The target is a metal-sulfur cluster assembly factor from Bacteria candidate phyla.

Target sequence: MEKKTKYNFGEKHLYYKILNRVLDPELGIGVADMGLIYDVKVDKKGFAHVVMTLTSMGCPLAPDIAADIDSIMRTTKGVKDVDIEVVWDPPWTPDKMKPEIKEMLFGC

Starting binder sequence: SEAELERRLEEEFRRPFEEIKRREQEDPQAAAERLRQMRLRLSELEGEADEAGARRVRALKAEIQAEKFRLFAETQRRLAAQQ

Predicted complex (target, then binder):
């Protein structure tokens, strides 16, 4: 397993808003706002590679979340194919959430 | 040619794909990465093929994608059962 040296994803990323239409089923919050998306790259042939994580291993809804991300990316202009990579390092923490959402949920 | 594409699909992709499936539970993350890489190589082959060949390549890419999702779902189910 080779660790990527830098993930680059945030509110100004081209795919942030469309990925954020996929909701975390427990909280009803967009997966991008949740900080679940670590990286998205689309090459010149339209092949998308999404690196994502989840709040915990063994979540029974994880396959549904990944499938929804795959599906919404395939509807995006210029995207011909999609690969989803689920990683556990770095682990997700609440600090990865959009600050306004974190404050709404946790008061800080 | 059609015959050359068929041989390449069988030898370079279908046989390794079946091997990965037989052993995927030994290291699911490694299997998922091998399947992802196989789809990238198939995308290159798709670009070399005519329309009929590209359709066949796309069908195999879809089979591999379905297996990646099945493997992920099975892995999550096993982890949930351990908790």
């Amino acid at each position: 397993m080779e660790k990527k040296t830098k993930y680059n994803f945030g509110e100004k990323h081209l795919y942030y808003k469309i990925l954020n239409r996929v909701l975390d089923p427990e909280l009803g919050i967009g997966v991008a706002d949740m900080g679940l998306i670590y990286d998205v790259k689309v090459d010149k042939k339209g092949f998308a590679h999404v690196v994502m994580t989840l709040t915990s291993m063994g979540c029974p809804l994880a396959p549904d979340i990944a499938a929804d991300i795959d599906s919404i990316m395939r509807t995006t202009k210029g995207v011909k194919d999609v690969d989803i990579e689920v990683v556990w390092d770095p682990p997700w923490t609440p600090d990865k959430m959009k600050p306004e959402i974190k404050e709404m949920l946790f008061g800080c | 040619s059609e015959a050359e594409l068929e041989r390449r699909l069988e030898e370079e992709f279908r046989r390794p794909f079946e091997e990965i499936k037989r052993r995927e539970q030994e290291d699911p993350q490694a299997a998922a990465e091998r399947l992802r890489q196989m789809r990238l190589r198939l995308s290159e082959l798709e670009g070399e093929a005519d329309e009929a060949g590209a359709r066949r390549v796309r069908a195999l890419k879809a089979e591999i994608q379905a297996e990646k999702f099945r493997l992920f779902a099975e892995t999550q189910r096993r982890l949930a059962a351990q908790q």

All structures here are computed rather than measured, so read every effect on binding as a prediction.

## Round 1: Position 68

K68->H is predicted to impair binding severely. K68, on the binder's third helix, forms a salt bridge with D83 on a target strand, and with histidine there the binder has no reliable modelled placement. Histidine is shorter than lysine and mostly uncharged at neutral pH, so it probably cannot sustain that pairing.

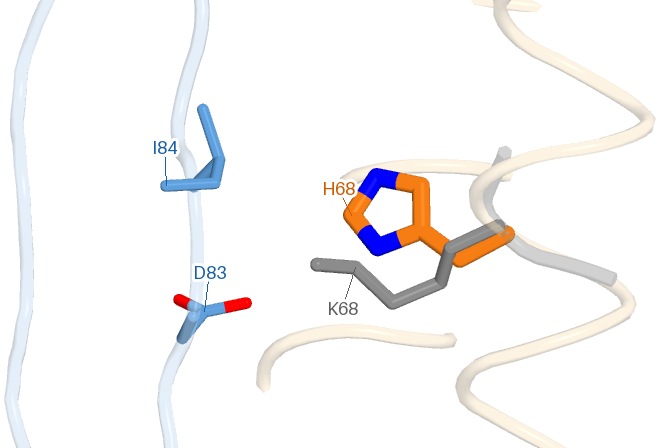
K68->H beside target D83 and I84, with the old side chain in gray, the new one in orange and target residues in blue. Here and below, any dashes link polar atoms that lie close in one sampled model; some don't hold up in repeat predictions, and the text doesn't count them.

## Round 2: Positions 29, 68 and 79

Q29->N + K68->L + L79->F gives a much poorer predicted binder, again without a convincing bound arrangement. In the starting binder, Q29 on the second helix makes no lasting contact, and L79 on the third rests against target M57. Leucine at 68 cannot form the salt bridge to target D83, making it a likely culprit, though the other changes may contribute.

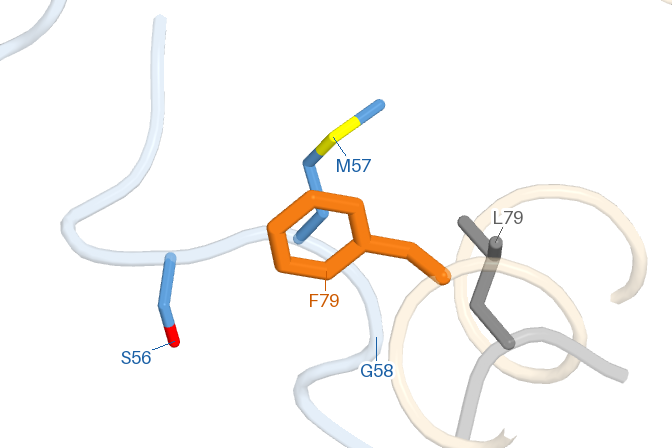
L79->F near target S56, M57 and G58, with the variant overlaid on the earlier pose.

## Round 3: Positions 39, 43 and 69

Predicted binding falls sharply with R39->I + S43->L + F69->L, and the complex cannot be modelled with confidence. Binder R39 had paired with target D81 and D83 and hydrogen-bonded to the V82 backbone, while binder S43 grazed D81. Both become hydrophobic beside acidic groups. Meanwhile, binder F69 gives up the ring that covered A66, A67 and D70 on the target helix. Any of these could be costly.

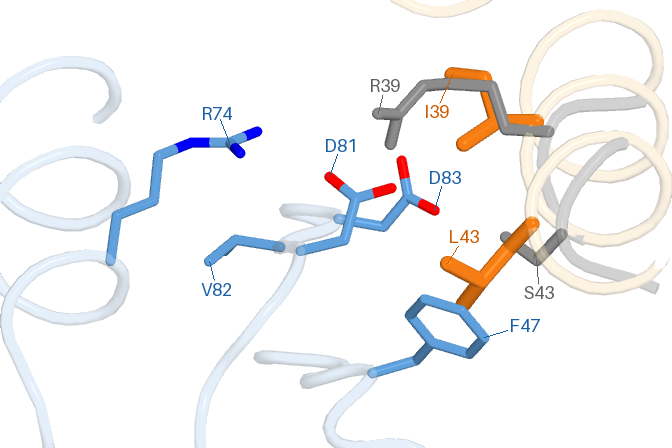
R39->I + S43->L overlaid on the earlier pose, near target F47, R74, D81, V82 and D83.

## Round 4: Positions 29, 36 and 79

Q29->R + R36->Q + L79->M is a far poorer predicted binder. Binder position 29 still has no regular partner, and M79 meets target M57 as leucine did. The clearest difference is on the second helix, where R36 lay against target H49 and D83, whereas Q36 hydrogen-bonds to H49 and leans on E85. Losing a positive charge over this acidic strand may outweigh the new bond.

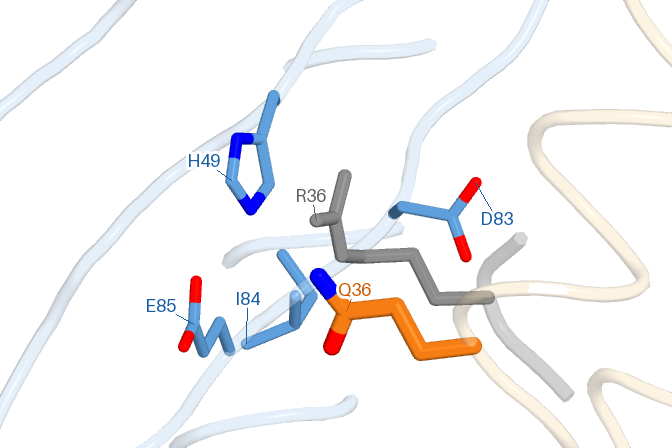
R36->Q with target H49, D83, I84 and E85.

## Round 5: Positions 2, 65 and 72

E2->S + Q65->K + F72->Y is predicted to improve binding, and this variant replaces the starting design as the running best. Binder position 2, on the first helix, stays clear of the interface. On the third helix, Q65 had hydrogen-bonded to target D70 and the V82 backbone. K65 forms a salt bridge with D70, although it also sits near the target's positive R74.

Binder F72 had touched target A62, P63 and V86. Y72 lies along I84, E85, V86 and W88 and hydrogen-bonds to the backbone of I84 and V86. Tyrosine keeps the aromatic ring and adds a hydroxyl, which suits a strand with backbone groups available. Both new interactions look useful, but their effects are not separated.

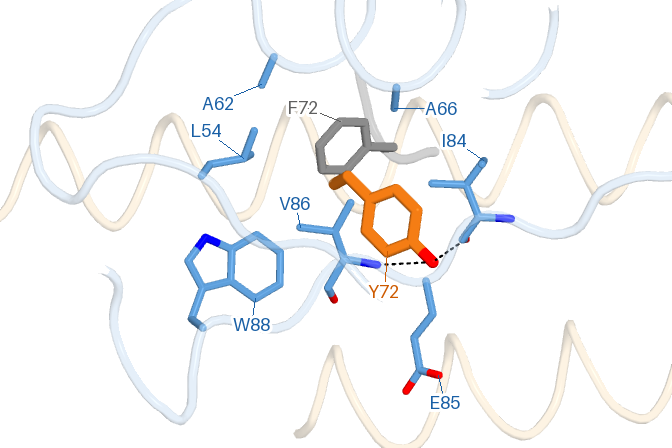
F72->Y among target L54, A62, A66, I84, E85, V86 and W88.

## Round 6: Position 73

A73->V is predicted to impair binding heavily. Both side chains touch P63 on the target helix, but with valine the neighbouring binder residues shift. Y72 loses its hydrogen bond to the target's I84 backbone and moves toward A62 and P63, while F69 loses touch with I84. The branched side chain seems too bulky for such a close approach between helices.

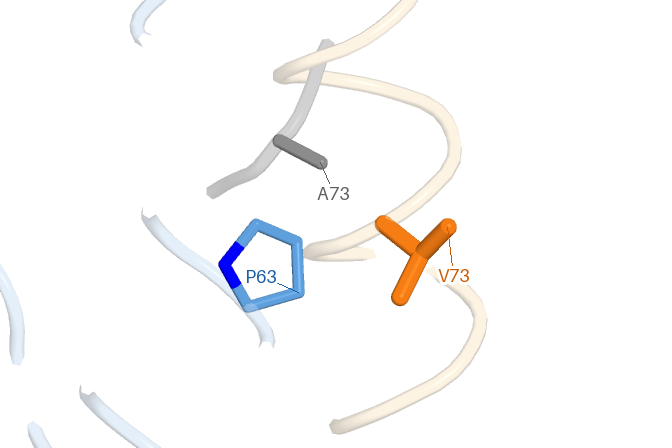
A73->V against target P63.

## Round 7: Positions 47 and 79

G47->E + L79->R makes a better predicted binder, and both changes are carried forward. Binder G47 had no lasting contact, while E47 just reaches target K45. Binder L79, which by now rests on target W88, gives way to an arginine that does the same. Arginine can lie favourably against an aromatic ring, and glutamate supports a helix better than glycine. Either could help, though the contacts alone say little about the gain.

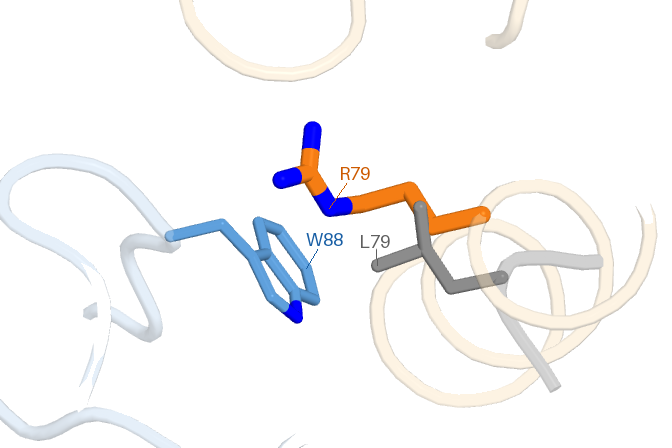
L79->R beside target W88.

## Round 8: Position 36

R36->N is a much poorer predicted binder. Where arginine lay against target H49 and D83, the short, neutral asparagine only skims D83, I84 and E85. Binder K65 also loses its salt bridge to target D81. Because this change comes alone, it is good evidence that R36 matters, probably for both reach and charge.

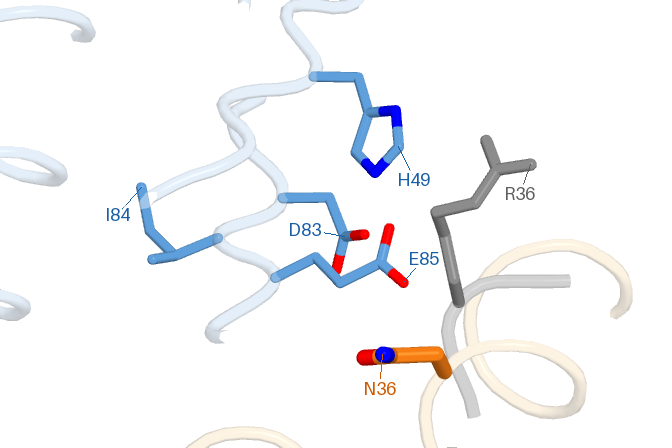
R36->N near target H49, D83, I84 and E85.

## Round 9: Positions 65, 72 and 79

K65->D + Y72->F + R79->E is predicted to impair binding drastically, leaving no trustworthy model of the complex. Binder K65 had been bridging target D70 and D81, which an aspartate would be expected to repel. Binder F72 lacks the hydroxyl for bonding to the target's I84 and V86 backbone, and E79 replaces the arginine lying on target W88. The damage cannot be divided among them.

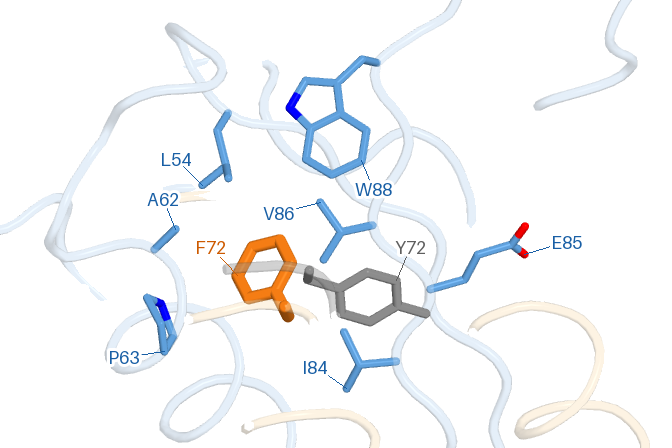
Y72->F among target L54, A62, P63, I84, E85, V86 and W88.

## Round 10: Positions 39 and 40

R39->Q + L40->A leaves predicted binding about the same, so the running best stands. Binder R39 had engaged target D81 and the V82 backbone, and L40 had leaned on target F47. Neither replacement keeps a regular contact. Those interactions may be dispensable, or their loss may be offset by binder Q29, which now hydrogen-bonds to target W88 and the V86 backbone.

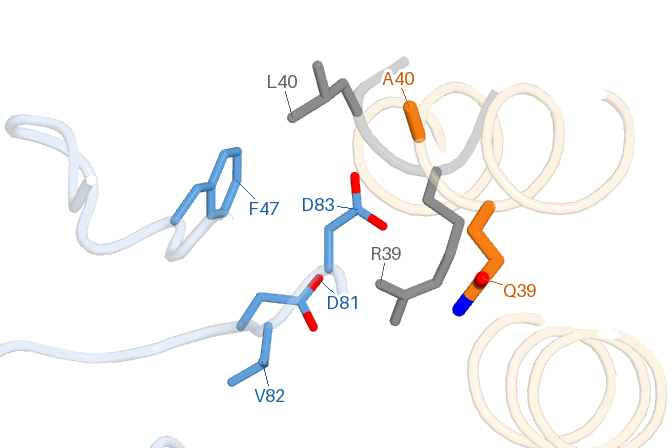
R39->Q + L40->A near target F47, D81, V82 and D83.

## Round 11: Positions 36 and 65

With R36->L + K65->H, the design is a far poorer predicted binder and finds no dependable position on the target. Binder R36 had lain across target H49 and D83, and K65 had paired with target D70 and D81. Both replacements are shorter and largely or wholly uncharged, which plausibly leaves this acidic surface without the partners it needs.

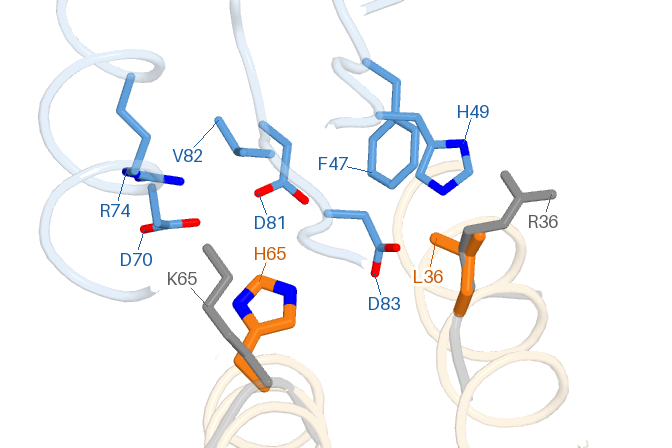
K65->H + R36->L overlaid on the earlier pose, near target F47, H49, D70, R74, D81, V82 and D83.

## Round 12: Position 40

L40->F is predicted to impair binding. The binder's leucine touched target F47, but phenylalanine makes no persistent contact with it or any other target residue. Alanine also gave up that contact in round 10, alongside another change and without an overall penalty, so the trouble may lie in accommodating a large, rigid ring.

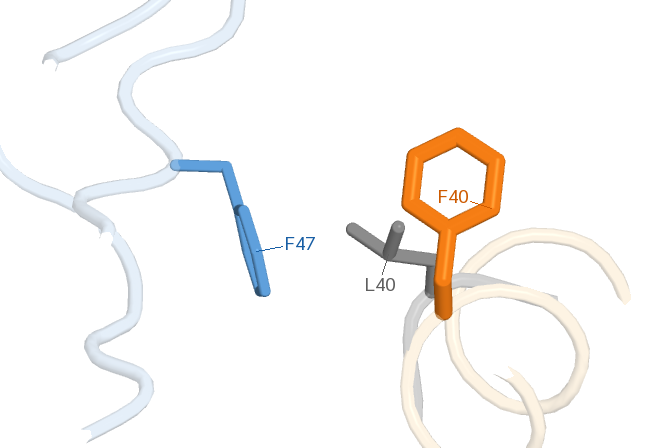
L40->F near target F47.

## Round 13: Positions 40, 73 and 76

Predicted binding drops steeply with L40->K + A73->G + Q76->W. Binder K40 loses target F47, and G73 hardly reaches target P63. Binder W76 spreads over target L54, P60, A62, P63 and W88 and keeps a hydrogen bond to the T55 backbone, but loses glutamine's bond to W88. Broader contact is not enough here. Glycine may loosen the helix, or tryptophan may crowd the site.

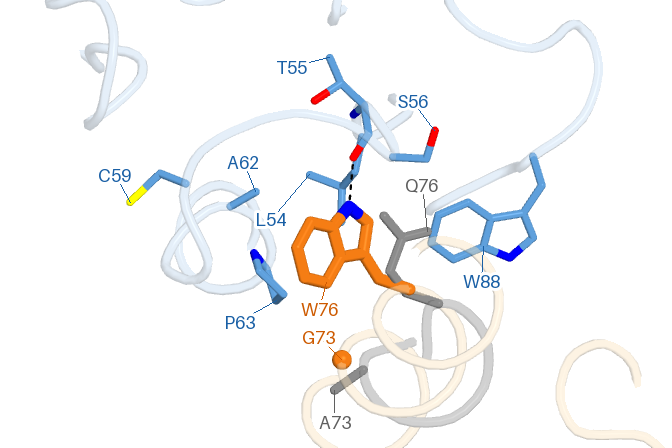
Q76->W + A73->G among target L54, T55, S56, C59, A62, P63 and W88.

## Round 14: Position 75

T75->V is predicted to improve binding and joins the running best. Both side chains, on the binder's third helix, touch target W88. Valine has nearly the same shape as threonine, with a methyl in place of the hydroxyl, which likely suits the nonpolar ring better.

The second helix adjusts too. Binder Q29 settles against target W88, and R36 leaves target H49 and gains a salt bridge to E85. Binder R39 lets go of target D81 and V82, another sign that those contacts are optional.

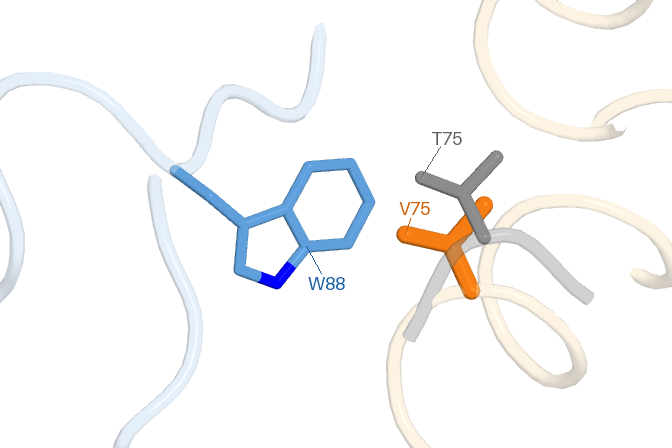
T75->V against target W88.

## Round 15: Positions 36 and 69

R36->H + F69->I yields a much poorer predicted binder. Binder H36 touches target H49 and E85 and hydrogen-bonds to D83, but lacks arginine's salt bridges to D83 and E85. Binder I69 reaches target P63 and A66, giving up the A67, D70 and I84 contacts that phenylalanine made. Lost charge and lost coverage could both contribute, and new salt bridges from binder R39 do not make up the difference.

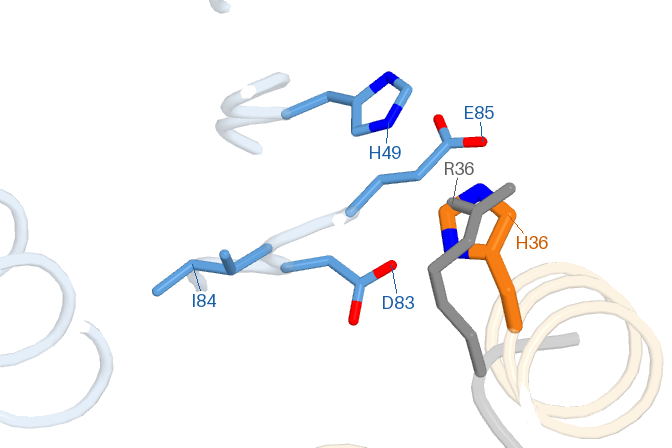
R36->H with target H49, D83, I84 and E85.

## Round 16: Position 47

E47->R makes no appreciable difference to predicted binding, and glutamate stays. In the running best, binder E47 forms a salt bridge with K45 in a target loop, which arginine merely brushes. That a charge reversal is tolerated suggests this pairing contributes little.

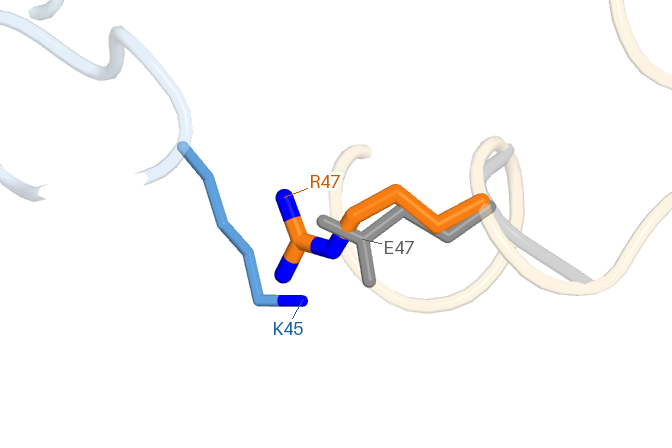
E47->R near target K45.

## Round 17: Position 29

Predicted binding is essentially unchanged by Q29->M, which is not kept. The binder's methionine rests against target W88 just as glutamine does. The two are similar in length and flexibility, and the amide apparently offers no special advantage here.

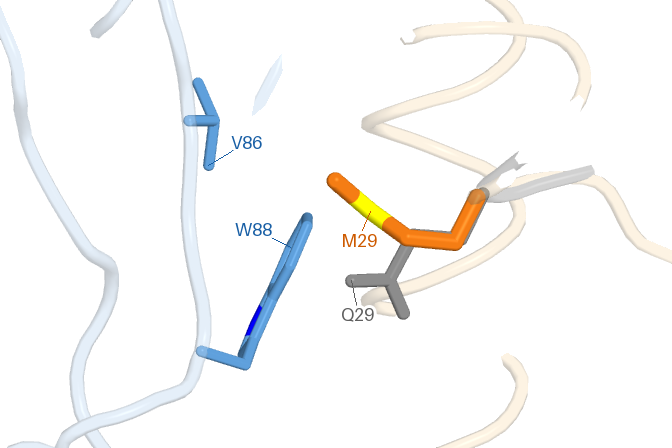
Q29->M beside target V86 and W88.

## Round 18: Positions 33 and 36

E33->R + R36->Y is a poorer predicted binder. Binder E33 sat near the like-charged target E85, and R33 turns that into a salt bridge. Binder Y36, however, exchanges arginine's salt bridges to target D83 and E85 for contact with F47, H49 and D83. The loss at 36 probably outweighs any gain at 33, though R33 is not tried alone.

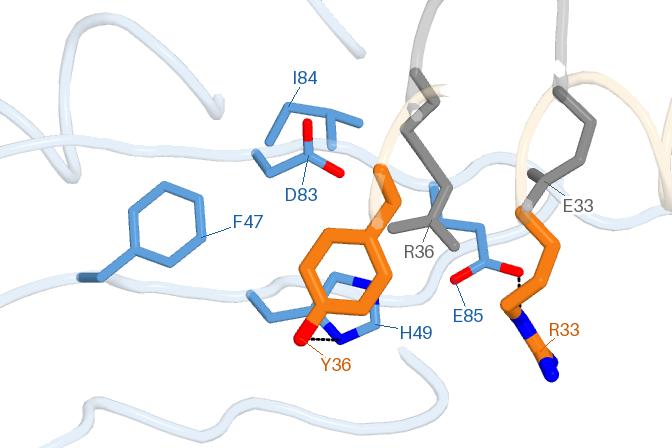
R36->Y + E33->R near target F47, H49, D83, I84 and E85.

## Round 19: Position 29

Q29->Y has little effect on predicted binding, so glutamine remains. The binder's tyrosine also lies against target W88, but the aromatic pairing brings no evident benefit. As with methionine, this position seems to accept quite different chemistry.

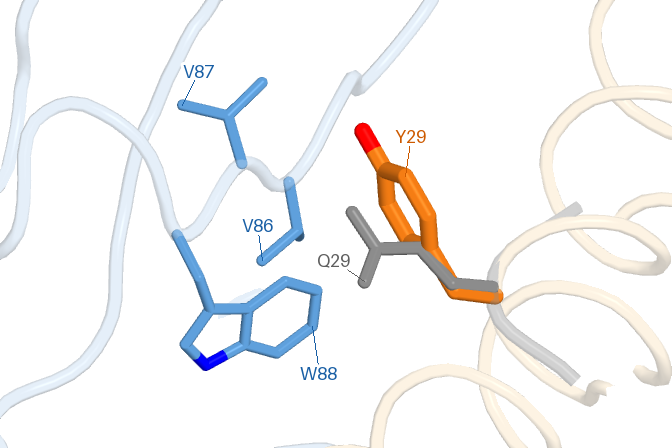
Q29->Y near target V86, V87 and W88.

## What the target wants

The best design overall comes from round 14 and carries E2->S + G47->E + Q65->K + F72->Y + T75->V + L79->R. It is a far better predicted binder than the starting design, with a confidently modelled interface.

Final binder sequence: SSAELERRLEEEFRRPFEEIKRREQEDPQAAAERLRQMRLRLSELEEEADEAGARRVRALKAEIKAEKFRLYAEVQRRRAAQQ

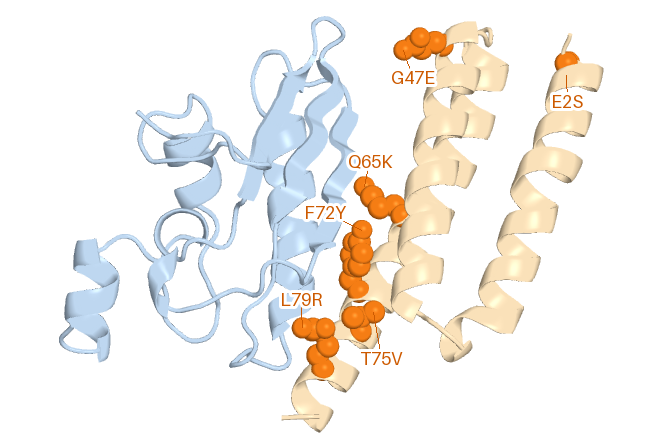
The final complex, with the target in pale blue, the binder in pale orange and side chains that differ from the start as orange spheres.

The predictions favor long, positive side chains facing the target's acidic residues. Binder R36 pairs with target D83 and E85, K68 with D83, K65 with D70, and K61 with D81. The evidence is strongest for R36 and K68, where single replacements are very costly. K65 is supported only by combined changes, and K61 is never varied.

Along the binder's third helix, they favor F69 covering the target helix, a small alanine at 73 against target P63, and Y72 bonding to the target's strand backbone. Around target W88, the preferred set is a nonpolar V75, a hydrogen-bonding Q76 and R79 lying against the ring. Of these residues, only A73 and V75 are tested in isolation.

Binder positions 29 and 47 look tolerant, and R39 appears replaceable. What the predictions argue against is removing the positive charge at 36, 65 or 68, adding bulk at 73, or placing phenylalanine at 40.